# Changing a minibinder against Sortase B

The target is Sortase B from Collinsella intestinalis.

Target sequence: MGWITVSGTSIDLPVALPSKNKARDWYLDHDAWGKRSELGCPYLDVRCKERGAHLLVFGHRLGRSRHMFTELAGTHEQSTFDAIGNATWNSRAGSEVFEPVLSLVVDKDDALIQRFEFDSPSELRDWLTELLARSAAHTGNASDIALEARRALTLVTCAEARRGGRRRTLIVFATR

Starting binder sequence: QSRRDARERLRNLFLELPDEDMERLYEALKKVRRRRGRKFDPFDFGDFTEEEIEEVLKEIERE

A model of the two together, with the target as the first chain:
Amino acid sequence: MGWITVSGTSIDLPVALPSKNKARDWYLDHDAWGKRSELGCPYLDVRCKERGAHLLVFGHRLGRSRHMFTELAGTHEQSTFDAIGNATWNSRAGSEVFEPVLSLVVDKDDALIQRFEFDSPSELRDWLTELLARSAAHTGNASDIALEARRALTLVTCAEARRGGRRRTLIVFATR
Amino acid sequence: QSRRDARERLRNLFLELPDEDMERLYEALKKVRRRRGRKFDPFDFGDFTEEEIEEVLKEIERE
């Protein structure tokens, strides 16, 4: 398992890593303990590499609950985004701090955010700059962060409270 | 302070333990909570004390 903490929220949660013994979306309805649960567990996209430039973590939104990634669902609103602090990613490799950069709303099938291969640091930075141009909310120094970024961490949850919505809120963090 | 230290210890167990051992950890936590007369919420990872985590580790080794 990995672990994610987000300052400014109650998010302090295990994150399921890819496993060859489980379906790619198995943690949508199984918790961190391996038990069936509608809450599930946050999980890393199977295409992510541990040392890759982009970590993509999916998590549920659960109505008015503070469970899982519910507190991230409104971050496309600037005032909600402004309350979000740093994300800390923990793995067996250690701890890494990512600062908040931007939030946007996409269709759940949007391919732009699902990029994991970058030939150079400048490709990552160009990609972040493109996301920033499309953002609904961002930090005041987002352009500087995007131009200096070394890795990105994206947390994904449903944008709508209603079940079956296709819109996703993405909050993107970066380390420099 | 004690609760913050226990949370870090639980996080380290999640980082280090294989997925196969998660159900053992769950059952040990549940047993420890029952013995202490406290409710076990499987989604509240911040509510454990250092003493509870130590007891859980002993429970796992006994099995």

All structures and outcomes here come from computational predictions, assessed where the two proteins meet, and none is measured.

Design 1. The binder changes are F14→Y in helix 1 and L29→K in helix 2. F14 rests against target M1, W3, P14, A32 and W33, and L29 also touches W33. The design scores far below the start and is dropped. No reliable bound arrangement is predicted. Adding a hydroxyl and a charge to a largely nonpolar patch is probably costly, though either change could be responsible.

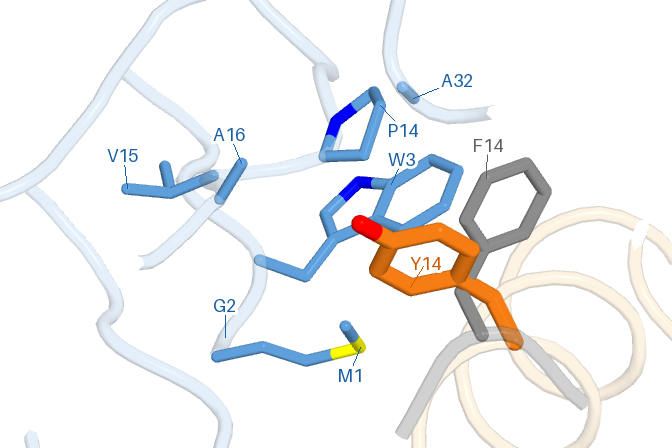
Binder F14→Y, with the old side chain in gray, the new one in orange and target residues, including M1, W3, P14 and A32, in blue. Dashes in these pictures mark polar contacts in a single prediction; the text follows the consensus of the predictions, so the two can differ.

Design 2. L15→K in the binder's first helix is paired with L29→K. L15 lies against target G2, N90 and S91, and L29 against target W33. Predicted affinity falls sharply, so the start stays in place. Again the binder cannot be placed with confidence. The shared L29→K is a suspect, since lysine replaces a greasy partner of tryptophan, but neither design isolates it.

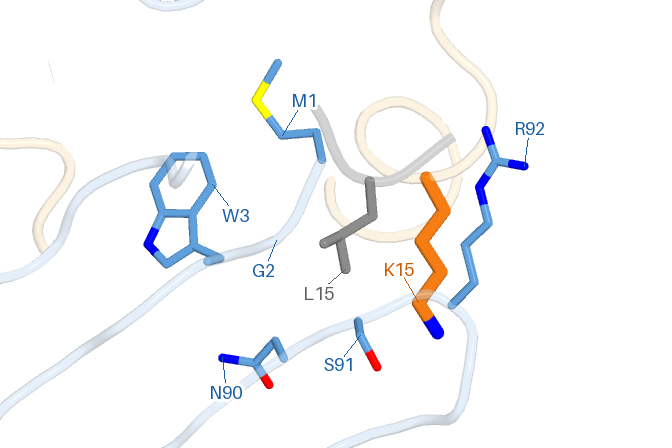
Binder L15→K beside target G2, N90, S91 and R92.

Design 3. The single change R11→F replaces a binder arginine in helix 1 that leans on target W3 and N90. This design scores below the start and is set aside. Its position on the target is too uncertain to read contacts from. Arginine's flexible stem and polar tip may suit a tryptophan and an asparagine better than a rigid ring does.

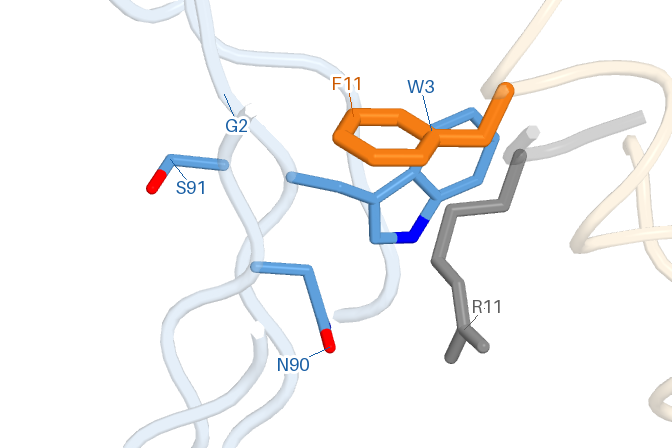
Binder R11→F with target G2, W3, N90 and S91.

Design 4. F43→I alters a binder loop residue that touches target D31, L39 and M68. Predicted affinity is essentially unchanged, and the change is not kept. Isoleucine holds on to L39 and M68 but leaves D31, suggesting that a smaller nonpolar group can serve here. The salt bridges from binder D19 to target K22 and from binder E27 to target K35 also disappear, so neither seems essential.

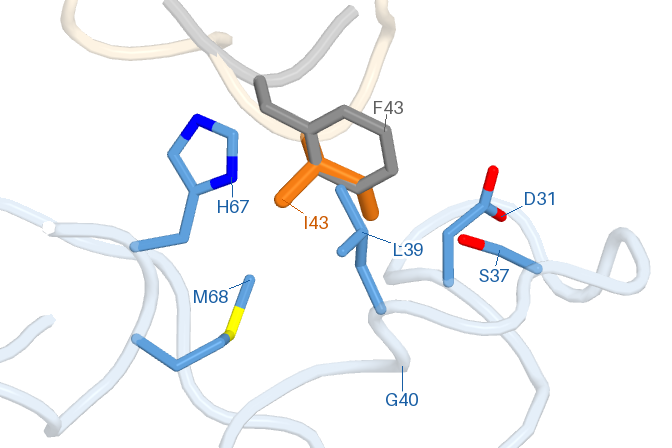
Binder F43→I near target D31, L39 and M68.

Design 5. In the binder's second helix, E23→Q removes the charge from a glutamate that forms a salt bridge with target K35. The design scores level with the start, which is retained. Glutamine only grazes target W33 and K35. The bridge probably adds little, perhaps because binder E27 pairs with the same lysine.

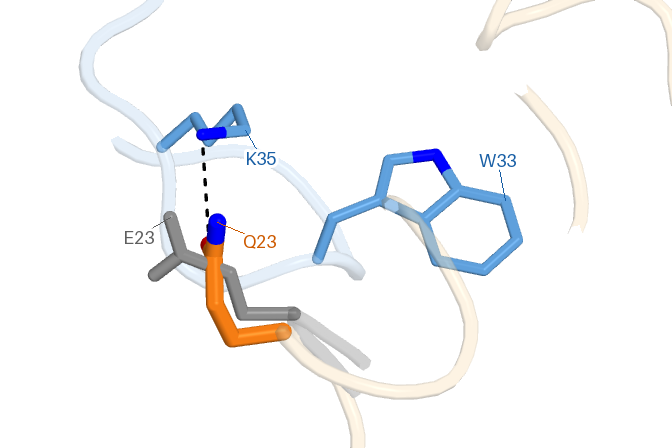
Binder E23→Q alongside target W33 and K35.

Design 6. R11→S and L15→F come together in binder helix 1, where R11 meets target W3 and N90, and L15 meets target G2, N90 and S91. Predicted affinity falls, and both changes are discarded. No dependable placement emerges. Serine may be too short to cover W3, or phenylalanine too bulky for leucine's place, but the effects cannot be separated.

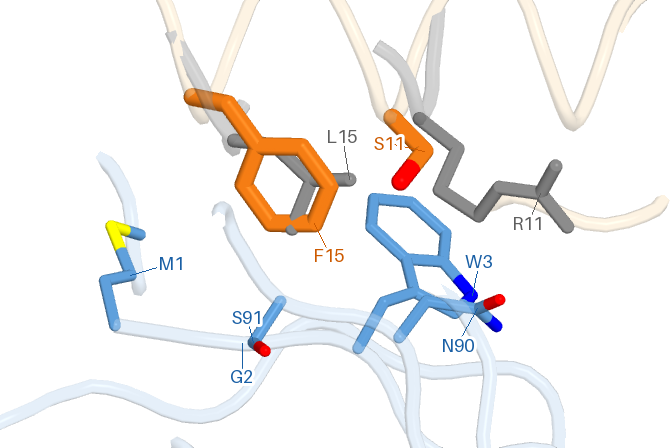
Binder R11→S and L15→F with target G2, W3, N90 and S91.

Design 7. F45→Y adds a hydroxyl to a binder loop ring that sits against target W3, L13, P14 and W33. It scores above the start and becomes the best design so far. Tyrosine keeps the same partners, while binder R11 loses touch with target N90. The ring presumably preserves the nonpolar fit, but no new hydrogen bond appears, and the contacts do not explain the gain.

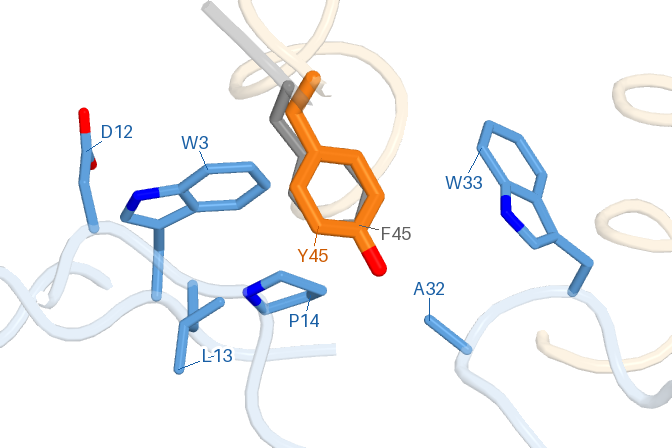
Binder F45→Y among target W3, L13, P14 and W33.

Design 8. The binder receives M22→L in helix 2 and F43→H in the loop. M22 touches target W33, and F43 touches target D31, L39 and M68. Predicted affinity rises over design 7, and both changes are carried forward. Leucine only brushes target M1, A32 and W33. Histidine gives up M68, stays against D31 and L39, and forms a hydrogen bond to D31. Giving that acidic residue a polar partner is a plausible source of the gain, although the leucine may contribute.

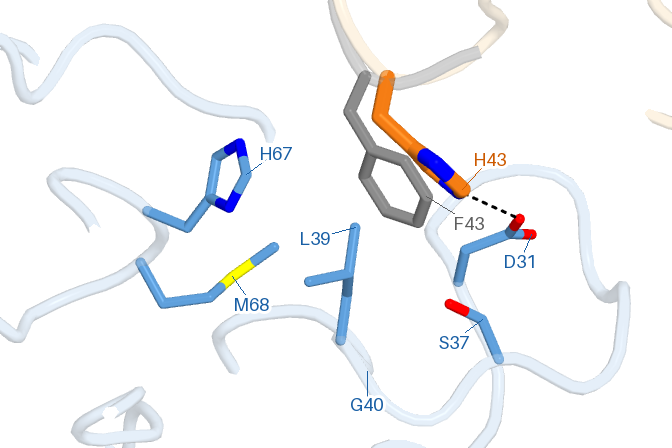
Binder F43→H near target D31, S37, L39 and M68.

Design 9. F14→M replaces the binder ring that contacts target M1, W3, P14, A32 and W33, and P18→A alters a binder loop residue with no lasting target contact. The result is about even with design 8, so neither is adopted. Methionine keeps M1, W3 and W33, and alanine stays clear of the target. Binder L15 and L22 settle against target M1 and W33 respectively, which may offset the lost ring, while the salt bridges of binder D19 and E27 lapse.

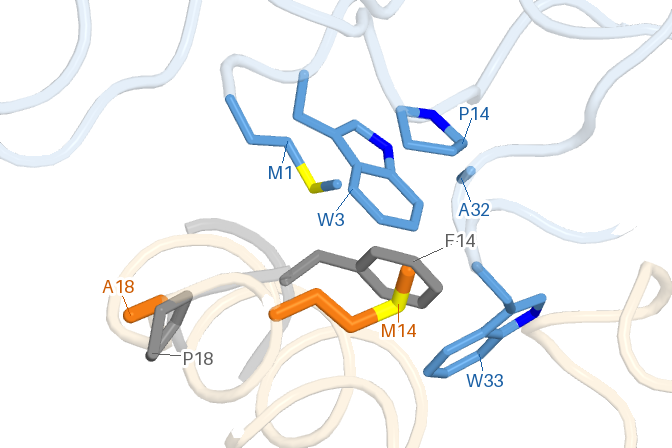
Binder F14→M and P18→A with target M1, W3, P14, A32 and W33.

Design 10. The binder changes are E16→T, at the end of helix 1, and Y45→M. E16 makes a backbone hydrogen bond with target R92, and Y45 now lies against target W3, P14 and W33. Predicted affinity falls far below that of design 8, and the pair is rejected. Threonine hardly reaches R92, methionine loses P14, and binder R7 loosens its hold on target D12. Losing the backbone bond, the aromatic ring or both could account for the drop.

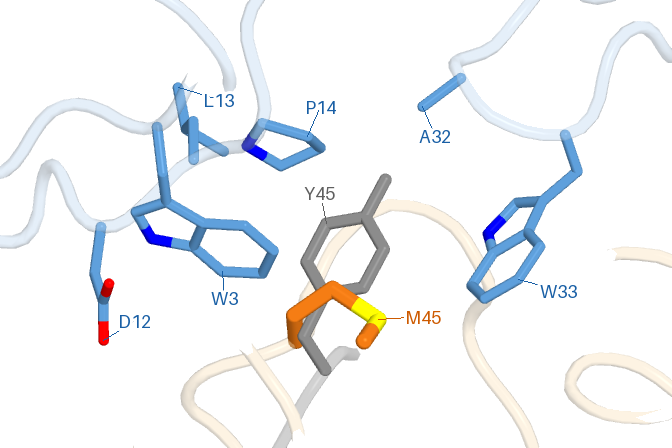
Binder Y45→M among target W3, L13, P14 and W33.

Design 11. L17→I changes a binder loop residue just after helix 1 that has no consistent contact with the target. The design scores below the best design so far, and leucine stays. Isoleucine skims target R92, and the salt bridges to target K22 and K35 vanish. Designs 4 and 9 lose those bridges at no clear cost, so a likelier cause may be that branching next to the backbone disturbs the turn between helices.

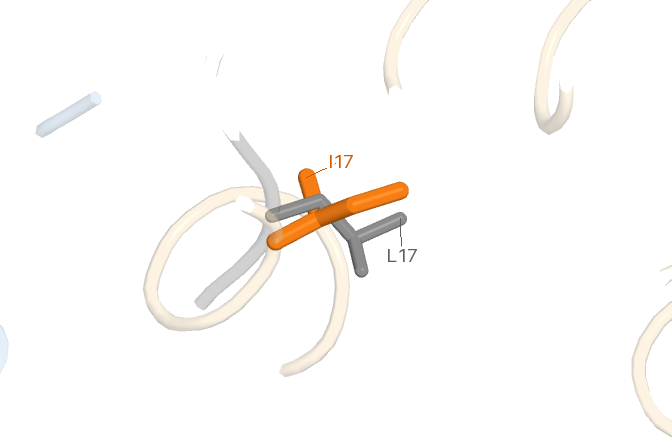
Binder L17→I, with no target residue near enough to be drawn.

Design 12. R7→I in binder helix 1 is combined with P18→A. R7 engages target D12 through a salt bridge, packing and a hydrogen bond to its backbone, whereas P18 has no steady partner. Predicted affinity rises over design 8, making this the best design so far. Isoleucine only lightly touches target W3 and D12, alanine makes no steady contact, and binder L10 comes to rest on target W33. Closer nonpolar packing may outweigh the lost polar bonds, though neither change is tested alone.

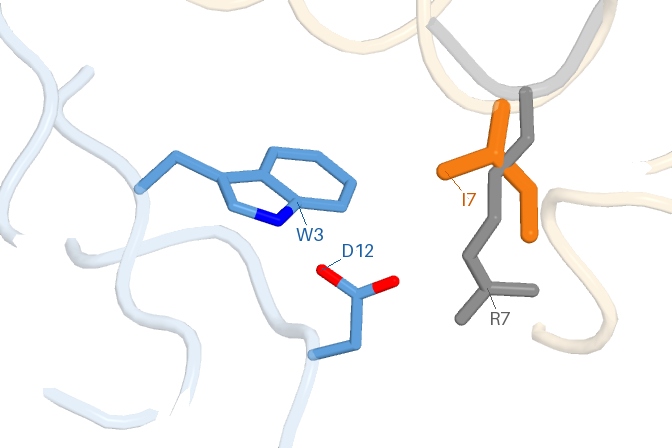
Binder R7→I next to target W3 and D12.

Design 13. The binder takes L10→S in helix 1 and Y26→R in helix 2. Both old residues touch target W33, and Y26 also lies along target K35. This design scores far below design 12 and is abandoned. The prediction gives no trustworthy bound position. The changes probably strip nonpolar cover from W33, and arginine may also be repelled by K35.

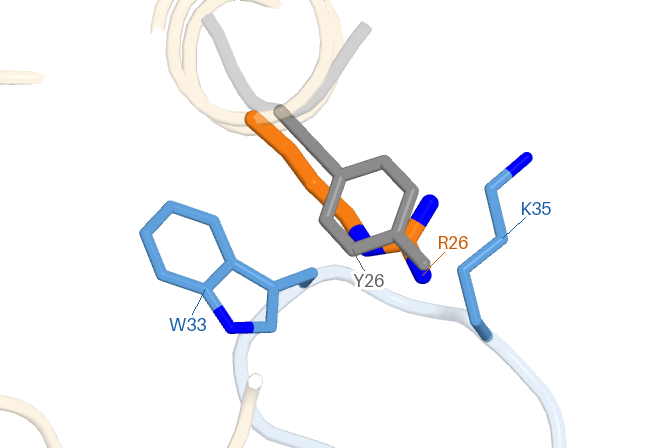
Binder Y26→R beside target W33 and K35.

Design 14. F14→I and E27→D alter the binder ring that meets target M1, W3, P14, A32 and W33, and the helix 2 glutamate that pairs with target K35. Predicted affinity falls steeply, leaving design 12 ahead. Isoleucine loses P14 and A32, the shorter aspartate loses K35, and binder L10 leaves W33. Methionine keeps the same partners as isoleucine in design 9 without a penalty, so the branched shape may matter, or aspartate may weaken its helix.

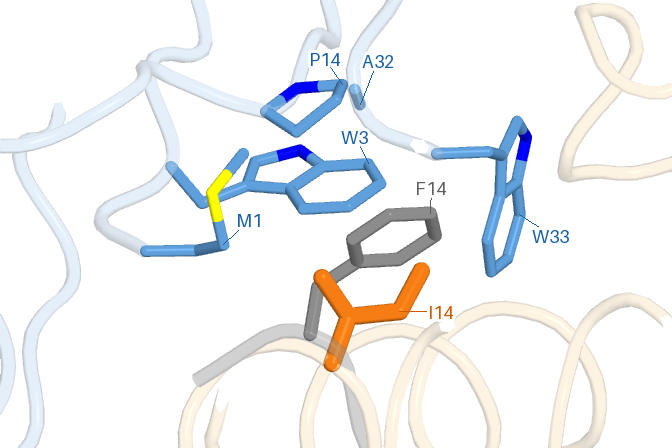
Binder F14→I with target M1, W3, P14, A32 and W33.

Design 15. P42→V replaces a binder loop proline that rests on target W33 and forms a backbone hydrogen bond with it. The design scores far below the best design so far, and proline is retained. Valine keeps both interactions, but packing is lost between binder L10 and W33, and between binder H43 and target D31. Proline's rigid ring probably sets a loop shape on which other contacts depend.

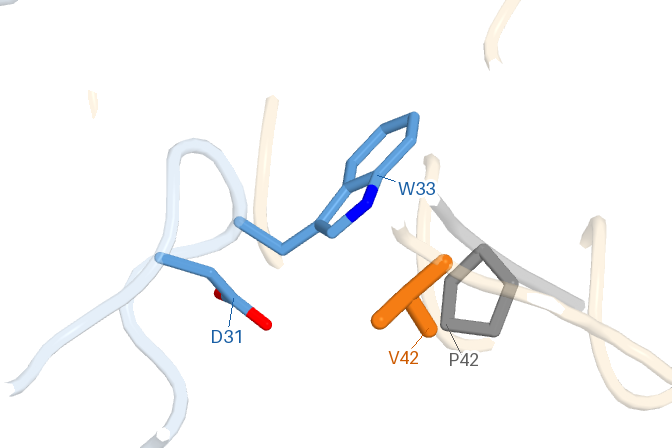
Binder P42→V near target D31 and W33.

Design 16. A6→N in binder helix 1 accompanies E50→P in helix 3, and neither old residue has a steady contact with the target. Predicted affinity rises over design 12, and both changes are kept. The new residues make no steady contact either, so the interface offers no explanation. An indirect effect on the binder's shape or stiffness is possible.

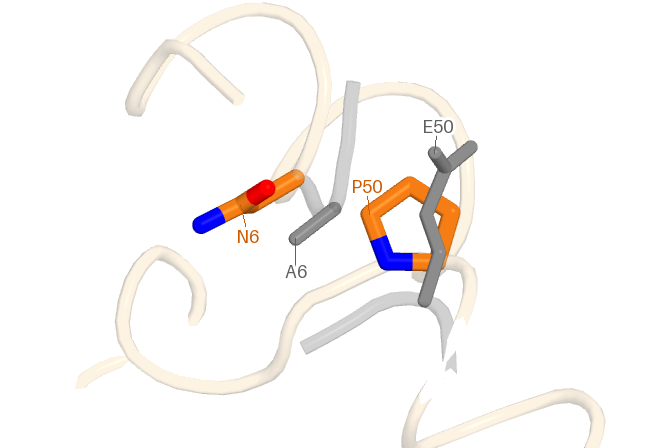
Binder A6→N and E50→P, with no target residue within drawing range.

Design 17. The binder changes are R9→A in helix 1 and L17→I. R9 has no regular target partner, and L17 now just brushes target R92. The design scores below design 16 and is not kept. Alanine stays out of contact, while isoleucine gains a backbone hydrogen bond with R92. However, binder L10, F14 and D19 lose target W33, P14 and K22 respectively, suggesting that the binder shifts to a poorer fit.

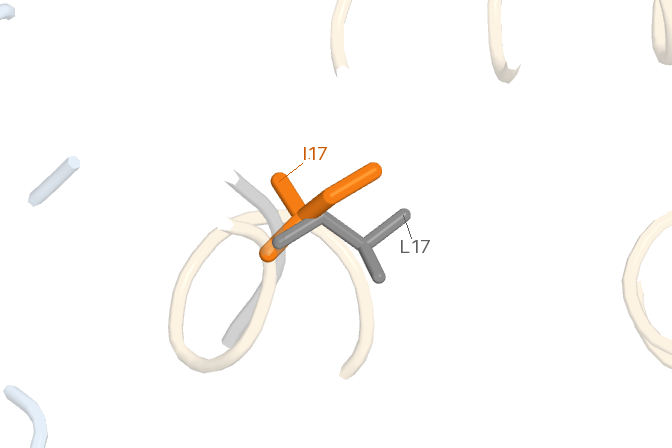
Binder L17→I, with no target residue close enough to show.

Design 18. D5→R reverses a charge in binder helix 1, together with L17→I. D5 has no stable target contact, and L17 grazes target R92. Relative to design 16, predicted affinity falls, and the pair is dropped. Arginine finds no steady partner, isoleucine again forms the backbone bond with R92, and the same contacts are lost as in design 17. Since L17→I also scores lower on its own, it is the likely common cause.

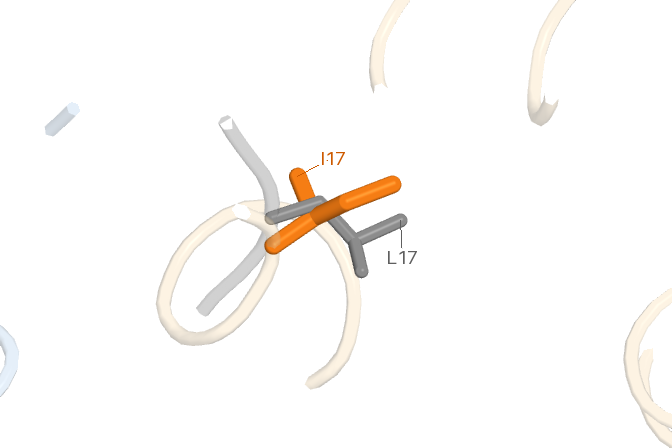
Binder L17→I, drawn without target residues because none is close enough.

Design 19. E27→G removes the binder side chain that pairs with target K35, and P42→I replaces the binder proline that touches and hydrogen-bonds to target W33. The design scores far below design 16, and neither change survives. Glycine has no steady contact, and isoleucine touches W33 without the backbone bond. Binder L10, E16 and D19 also lose their interactions with target W33, R92 and K22. Design 15 suggests that losing proline could be enough, though glycine may loosen helix 2 as well.

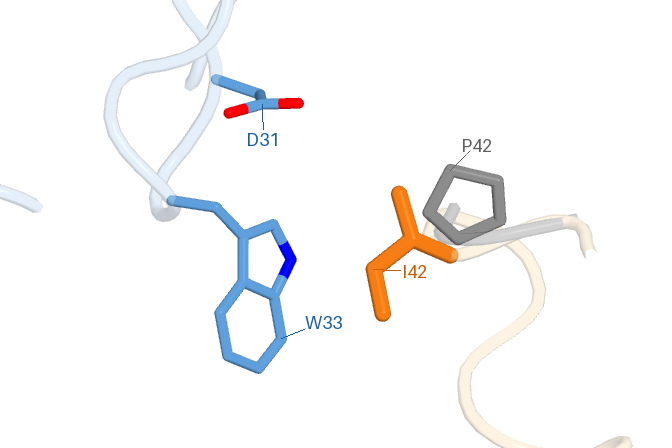
Binder P42→I beside target D31 and W33.

The best design overall is design 16, which carries A6→N, R7→I, P18→A, M22→L, F43→H, F45→Y and E50→P. It scores far above the start, and its interface is predicted with confidence.

Final binder sequence: QSRRDNIERLRNLFLELADEDLERLYEALKKVRRRRGRKFDPHDYGDFTPEEIEEVLKEIERE

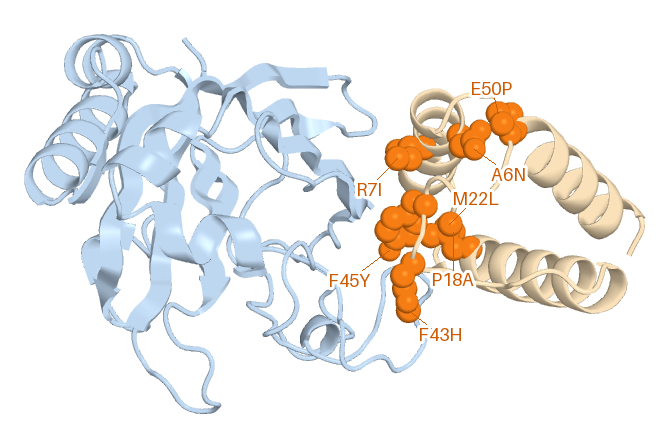
The whole final complex, with the target in pale blue, the binder in pale orange and the side chains that differ from the start as orange spheres.

The predictions favor a binder that covers target W3, P14 and W33 with nonpolar and aromatic side chains. Binder L10, F14, L25, Y26, L29, P42 and Y45 surround target W33, and F14 and Y45 also reach the other two. Single changes support tyrosine over phenylalanine at binder position 45, proline over valine at 42, arginine over phenylalanine at 11 and leucine over isoleucine at 17. Paired changes suggest, less firmly, that position 14 suits phenylalanine or methionine, and that 43 suits a histidine able to hydrogen-bond with target D31.

Around this core, the favored design keeps binder L15 against target G2, N90 and S91, along with backbone hydrogen bonds from binder L15 and E16 to target R92. Salt bridges appear more dispensable, since those to target D12, K22 and K35 can be lost in designs that score as well or better.

The predictions argue against putting charged or small polar residues into the nonpolar shell around target W33, and against side chains that branch next to the backbone at binder positions 17 and 42. At those loop positions, preserving the shape that holds the other contacts in place seems to matter more than keeping or gaining a local bond.